User: The target is a type II toxin-antitoxin system RelE/ParE family toxin from Enterobacterales.

Target sequence: MASKVLWADKALSDRETIFESNDKVSGLSYAKSEDAKIKRAVSTIKRNNKVGRNDLDERGYVYVLPKRYKILYRLTEDHIFIERVFY

Starting minibinder sequence: MKKSRKDAMLALIRRAQRYAGRHGLPQKAVTFLKAARGTVENMGDDPSEDDADFAVEDLQDAVAALLDPEDRRELQGILDDLRRVRDARR

All structures and binding effects discussed here are computed, not measured.

What happens on changing the binder's glutamine 27 to phenylalanine?

Model: Gln27, in helix 2, hydrogen-bonds to the target's Glu20. The substitution is predicted to weaken binding greatly. The candidate cannot be placed reliably on the target, perhaps because a nonpolar ring is a poor partner for the glutamate's carboxylate.

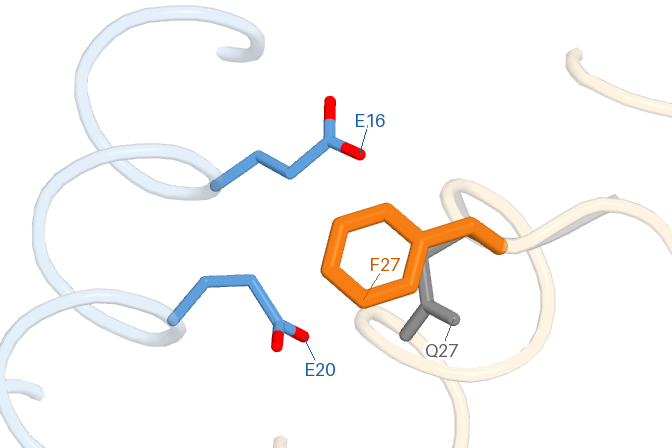
Glutamine 27 to phenylalanine is overlaid on the parent's pose, with the old side chain gray, the new one orange, and target residues Glu16 and Glu20 blue. Throughout, dashed lines are the polar contacts of just the one model drawn; the text goes by what most predictions agree on, which may be fewer bonds.

User: What about threonine 39 to serine?

Model: The binder's Thr39, in helix 2, forms a hydrogen bond with the target's Lys39. The predicted effect is positive, and this candidate becomes the parent sequence. Serine keeps the same bond, so the contacts do not explain the gain. Possibly the hydroxyl fits more easily without threonine's methyl group.

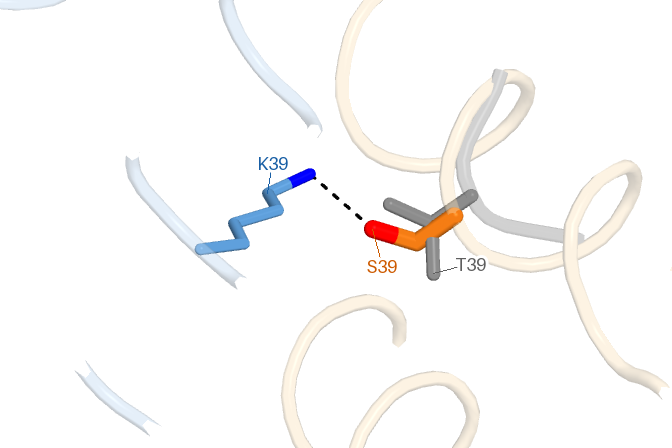
Threonine 39 to serine is shown with the target's Lys39.

User: How does phenylalanine 54 to glutamate fare?

Model: Phe54, in helix 3, rests against the target's Lys39 and Val42. This candidate is a far poorer predicted binder. Glu54 forms salt bridges with target Lys32 and Lys39 and still lies against the latter, but it leaves Val42 and the binder shifts. Binder Lys28 gains contacts with target Asp9, Leu12 and Ser13, while binder Ala35 and Ser39 lose their hydrogen bonds to target Lys39. New charge pairs apparently cannot replace a ring that seats the helix.

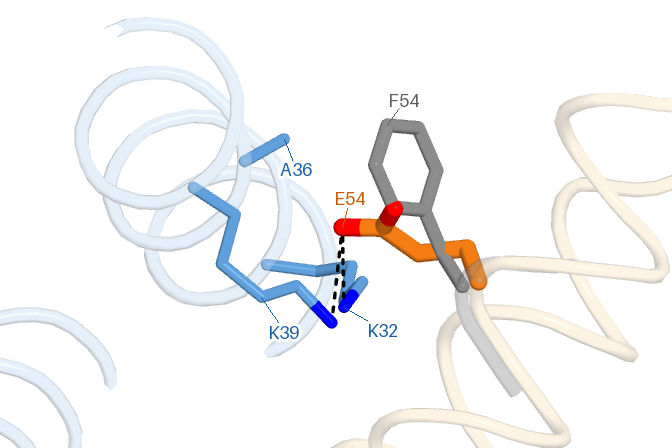
Phenylalanine 54 to glutamate is shown with target Lys32, Ala36 and Lys39, the parent overlaid on the new pose.

User: And phenylalanine 32 to alanine?

Model: Phe32 reaches from helix 2 to the target's Leu12. The predicted effect is strongly negative. No dependable binding arrangement emerges, which suggests that a methyl group is too small to maintain this hydrophobic contact.

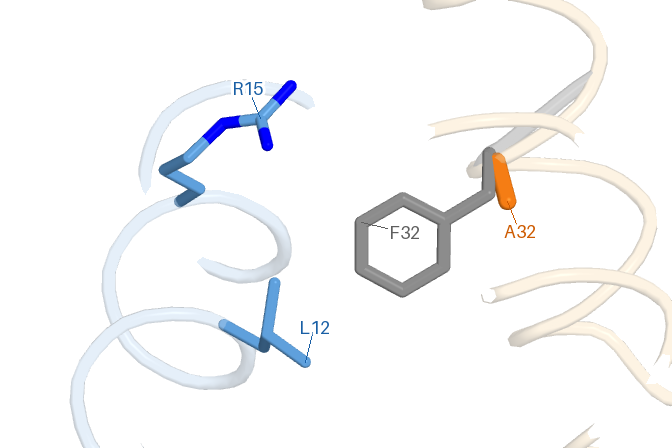
Phenylalanine 32 to alanine is overlaid on the parent's pose beside target Leu12 and Arg15.

User: What does phenylalanine 54 to asparagine do?

Model: The parent sequence still has Phe54 against the target's Lys39 and Val42. Asparagine is predicted to weaken binding severely, and it leaves the binder's placement uncertain. With both a charged and a neutral polar replacement faring badly, this site probably needs a broad nonpolar surface against the valine and the lysine's hydrocarbon stem.

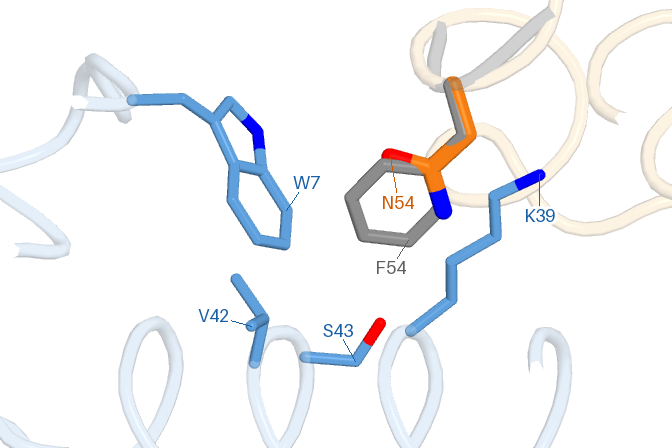
Phenylalanine 54 to asparagine is overlaid on the parent's pose with target Trp7, Lys39, Val42 and Ser43.

User: What about lysine 34 to isoleucine?

Model: Lys34, in helix 2, lies along the target's Phe19 and Leu28 and forms a salt bridge with its Asp23. The candidate is a much poorer predicted binder, with no well-defined complex. Lysine likely does two jobs here, offering a flexible carbon chain for packing and a charged tip for pairing. Short, branched isoleucine has neither the reach nor the charge.

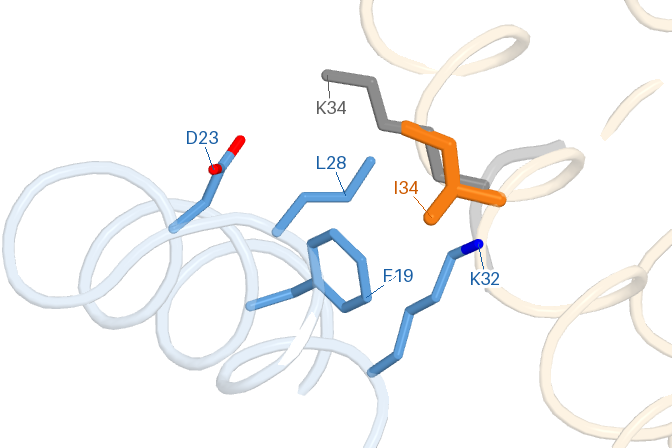
Lysine 34 to isoleucine appears with target Phe19, Asp23, Leu28 and Lys32.

User: And serine 39 to lysine?

Model: The binder's Ser39 hydrogen-bonds to the target's Lys39. Here the predicted effect is large and negative. The new lysine pairs with target Asp35 and touches Ala36, and other helix 2 residues gain contacts. However, the hydrogen bonds from binder positions 35 and 39 to target Lys39 disappear, and binder Asp50 loses target Ser43 and Lys46. A long cationic side chain seems to disrupt a network that a small hydroxyl supports.

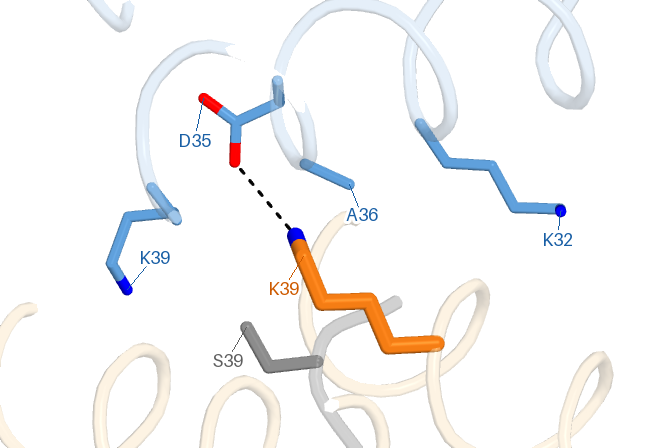
Serine 39 to lysine is drawn with the target's Lys32, Asp35, Ala36 and Lys39.

User: How does aspartate 50 to tryptophan compare?

Model: Asp50, in helix 3, touches and hydrogen-bonds to the target's Ser43 and forms a salt bridge with its Lys46. Tryptophan is predicted to weaken binding sharply. The modelled complex is too uncertain to give contacts, but a bulky, uncharged ring probably suits this polar, basic patch poorly.

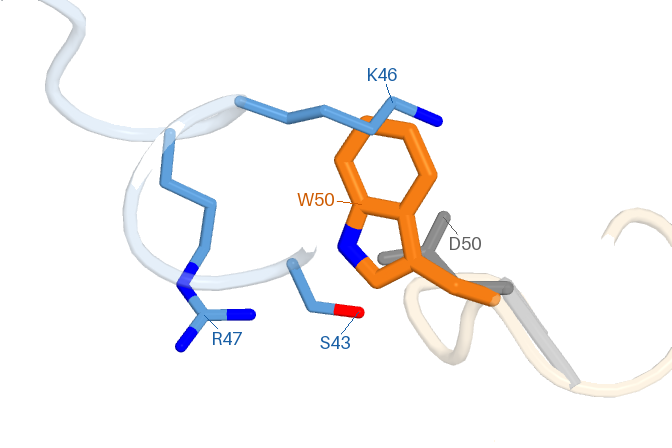
Aspartate 50 to tryptophan is overlaid on the parent's pose near target Ser43, Lys46 and Arg47.

User: What happens with arginine 14 to aspartate?

Model: Arg14 sits in helix 1 and has no consistent contact with the target. The candidate is a better predicted binder, so Asp14 joins Ser39 in the parent sequence. Aspartate makes no lasting contact either, leaving the gain unexplained by the interface. An effect on the binder's fold or overall charge is possible.

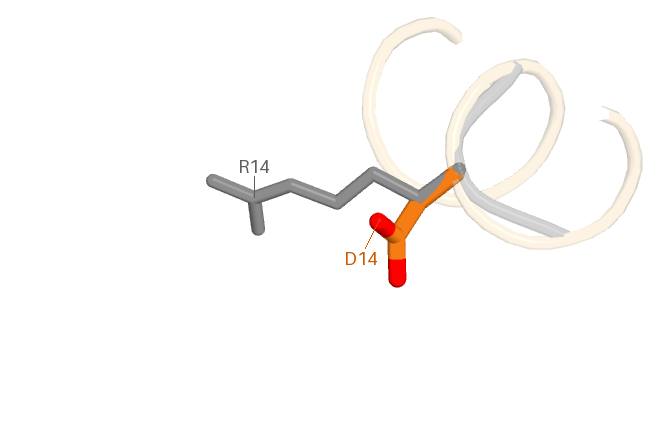
Arginine 14 to aspartate is shown with no target residue near enough to draw.

User: And aspartate 58 to proline?

Model: Asp58, in helix 3, forms salt bridges with the target's Arg15 and Lys39, close to its like-charged Asp35. The predicted effect is strongly negative, and the binder finds no clear position. Proline removes the charge and tends to break helices, and either could be responsible.

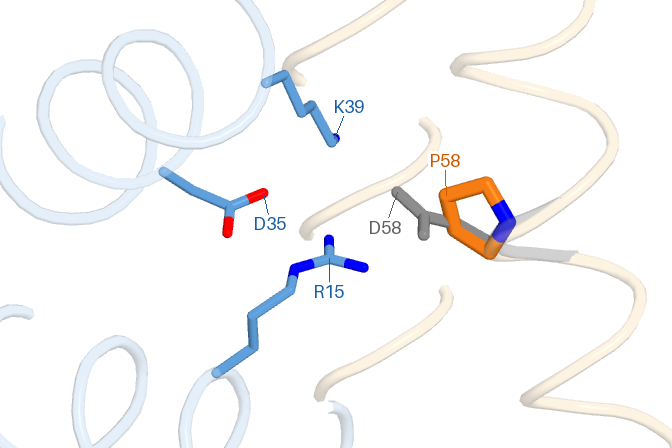
Aspartate 58 to proline is overlaid on the parent's pose with target Arg15, Asp35 and Lys39.

User: What about serine 48 to threonine?

Model: Ser48, in a loop, only grazes the target's Arg47. Predicted binding is essentially unchanged, and the parent sequence keeps serine. Threonine does settle against Arg47, but this peripheral contact seems to add little.

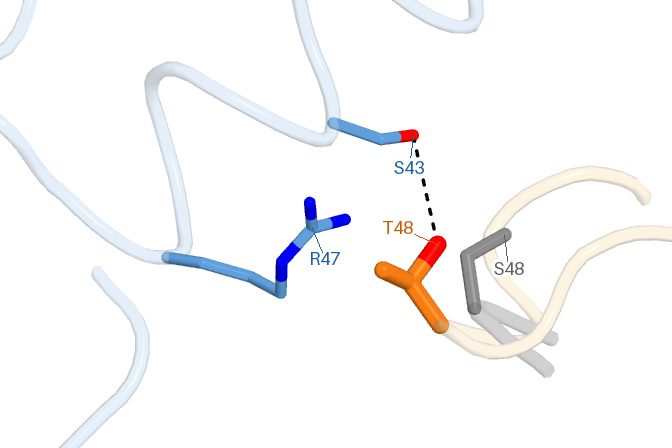
Serine 48 to threonine appears beside target Ser43 and Arg47.

User: How does glutamate 41 to aspartate fare?

Model: Glu41, in helix 2, forms a salt bridge with the target's Lys32. The substitution is predicted to weaken binding. Aspartate retains the bridge, so no lost contact accounts for this. Its shorter reach may strain the pairing, or its lower helix propensity may matter.

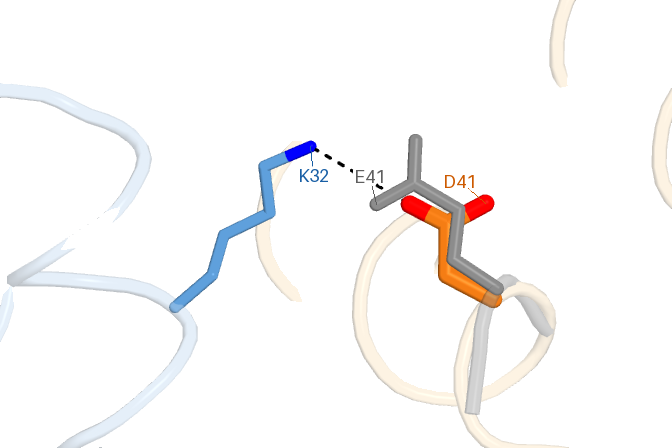
Glutamate 41 to aspartate is shown with target Lys32.

User: And aspartate 53 to glutamine?

Model: Asp53, in helix 3, has no persistent partner on the target. This candidate is a poorer predicted binder. Glutamine also lacks a partner, so the reason is unclear, though it may forfeit a longer-range attraction to the target's nearby Lys46.

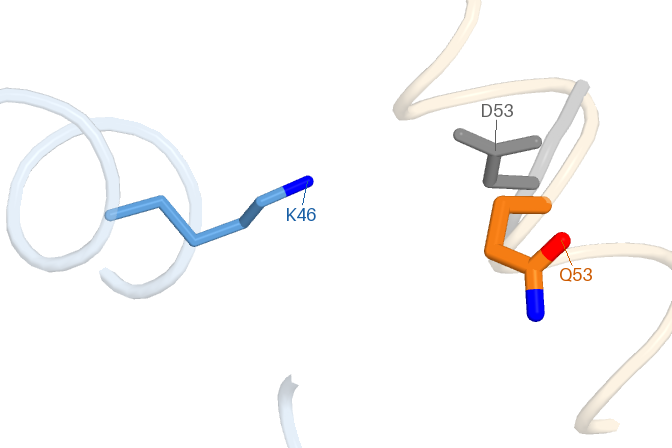
Aspartate 53 to glutamine is drawn with target Lys46.

User: What does alanine 35 to glutamine do?

Model: Ala35, in helix 2, touches the target's Phe19, and its backbone hydrogen-bonds to target Lys39. The predicted effect is heavily negative. No trustworthy placement results, possibly because a polar amide is pushed against the aromatic ring, where its hydrogen-bonding needs go unmet.

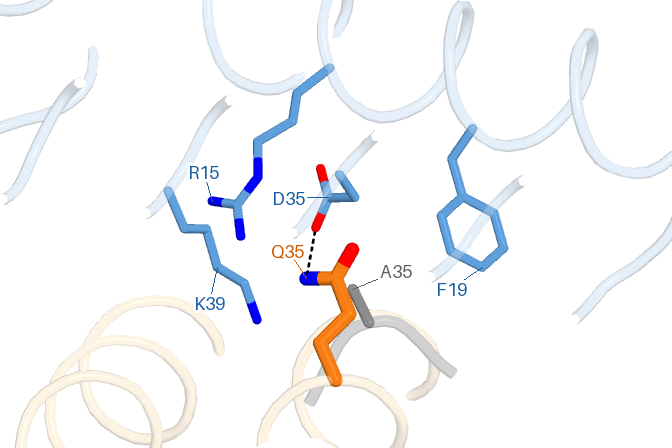
Alanine 35 to glutamine appears with target Arg15, Phe19, Asp35 and Lys39.

User: What about aspartate 61 to alanine?

Model: Asp61, in helix 3, lies against the target's Leu12. The substitution is predicted to strengthen binding, and Ala61 enters the parent sequence alongside Asp14 and Ser39. Alanine keeps the Leu12 contact, while binder Lys28 gains a hydrogen bond to target Ser13 and binder Phe32 now also meets target Arg15 and Glu16. Replacing a charge beside leucine with a small, helix-favoring nonpolar residue plausibly lets the surfaces fit more closely.

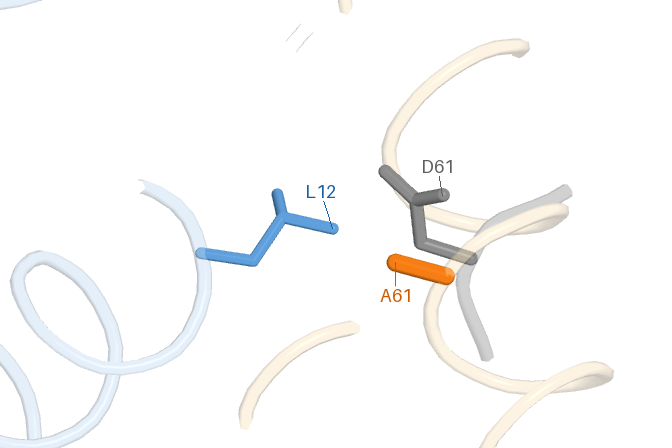
Aspartate 61 to alanine is shown with target Leu12.

User: And alanine 35 to leucine?

Model: Ala35 still touches target Phe19 and bonds through its backbone to target Lys39. The predicted effect is neutral, so alanine stays. Leucine keeps both contacts and reaches target Asp35, and binder Asp53 gains a salt bridge with target Lys46. In exchange, binder Thr31 and Phe32 lose packing against target Glu20 and Glu16 respectively, and binder Lys34 loses its bridge to Asp23. These changes may cancel out. Since leucine is tolerated, glutamine's problem is more likely polarity than size.

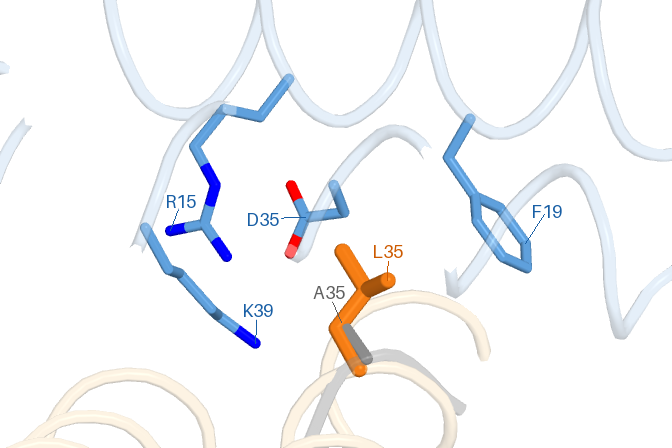
Alanine 35 to leucine is drawn with target Arg15, Phe19, Asp35 and Lys39.

User: How does lysine 28 to arginine compare?

Model: Lys28, in helix 2, hydrogen-bonds to the target's Ser13 and leans on its Glu16. The candidate is about as good a predicted binder as the parent sequence, which keeps lysine. Arginine stays against Glu16 and forms salt bridges with it and target Asp9, but the Ser13 bond goes, as does the contact between binder Phe32 and target Arg15. The trade appears even.

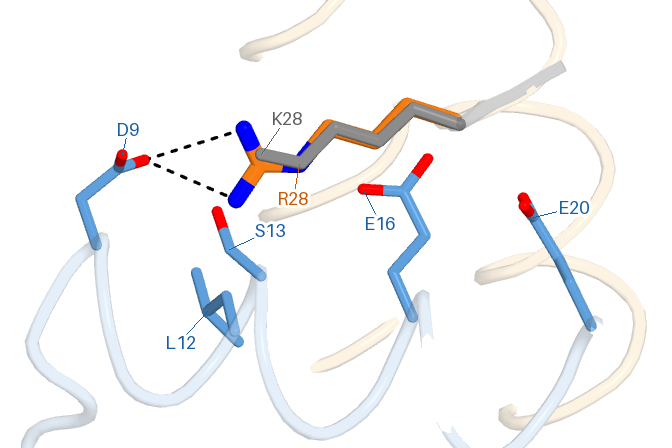
Lysine 28 to arginine appears with target Asp9, Leu12, Ser13, Glu16 and Glu20.

User: What happens with aspartate 58 to glutamine?

Model: Asp58 bridges the target's Arg15 and Lys39, near its Asp35. Glutamine is predicted to weaken binding greatly, leaving the complex poorly defined. Unlike proline, glutamine is comfortable in a helix, so the two results together point to a need for the negative charge.

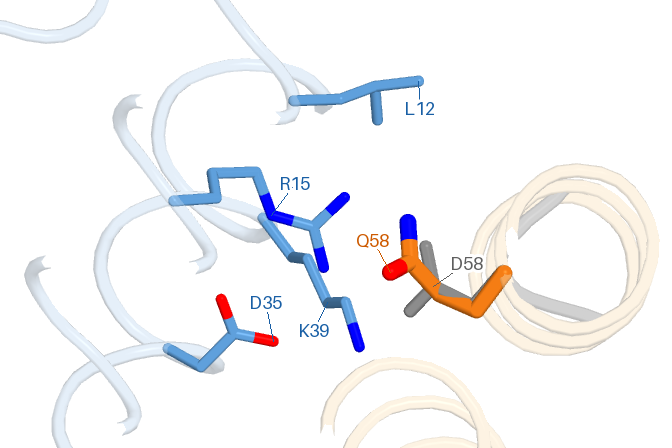
Aspartate 58 to glutamine is overlaid on the parent's pose with target Leu12, Arg15, Asp35 and Lys39.

User: Which candidate is best overall?

Model: It is the one combining arginine 14 to aspartate, threonine 39 to serine and aspartate 61 to alanine. It is a far better predicted binder than the starting design, and its interface is modelled with confidence.

Its sequence is: MKKSRKDAMLALIDRAQRYAGRHGLPQKAVTFLKAARGSVENMGDDPSEDDADFAVEDLQAAVAALLDPEDRRELQGILDDLRRVRDARR

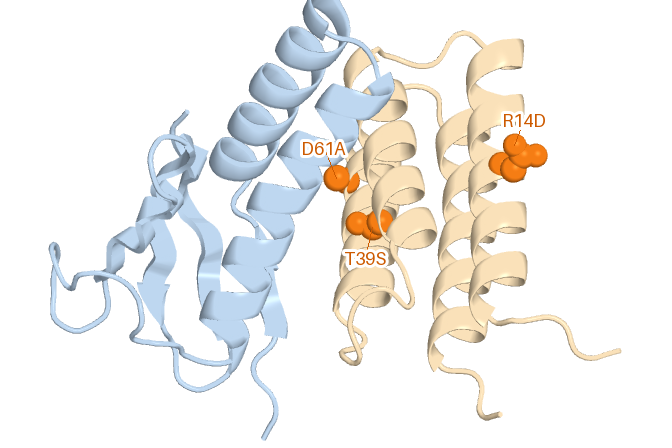
The whole final complex has the target in pale blue and the binder in pale orange, with side chains that differ from the start as orange spheres.

User: What does this target want from a binder?

Model: The predictions favor nonpolar contacts from helices 2 and 3, surrounded by matched charges. Aromatic rings suit binder position 32, against target Leu12, Arg15 and Glu16, and position 54, against target Trp7, Lys39 and Val42. Position 35 accepts alanine or leucine beside target Phe19, and position 61 prefers alanine to aspartate beside target Leu12.

Acidic side chains are favored opposite the target's basic ones: binder Asp58 faces Arg15 and Lys39, Asp50 faces Lys46 and Arg47, and Glu41, preferred over aspartate, faces Lys32. Binder position 34 suits a lysine that spans target Phe19, Leu28 and Asp23, position 39 a small hydroxyl for target Lys39, and position 28 either lysine or arginine. Binder Thr31 meets target Glu16, Phe19 and Glu20, and binder Asp51 pairs with target Arg40, though no substitution tests either. Aspartate is also favored at binder positions 14 and 53, despite making no regular contact in the best design.

The predictions argue against replacing the aromatic rings with small or polar residues, removing the charges at 34, 50 or 58, or placing a bulky ring at 27, a polar amide at 35 or a lysine at 39. An added salt bridge offers no predicted gain in the candidates where it comes at the expense of existing packing and hydrogen bonds.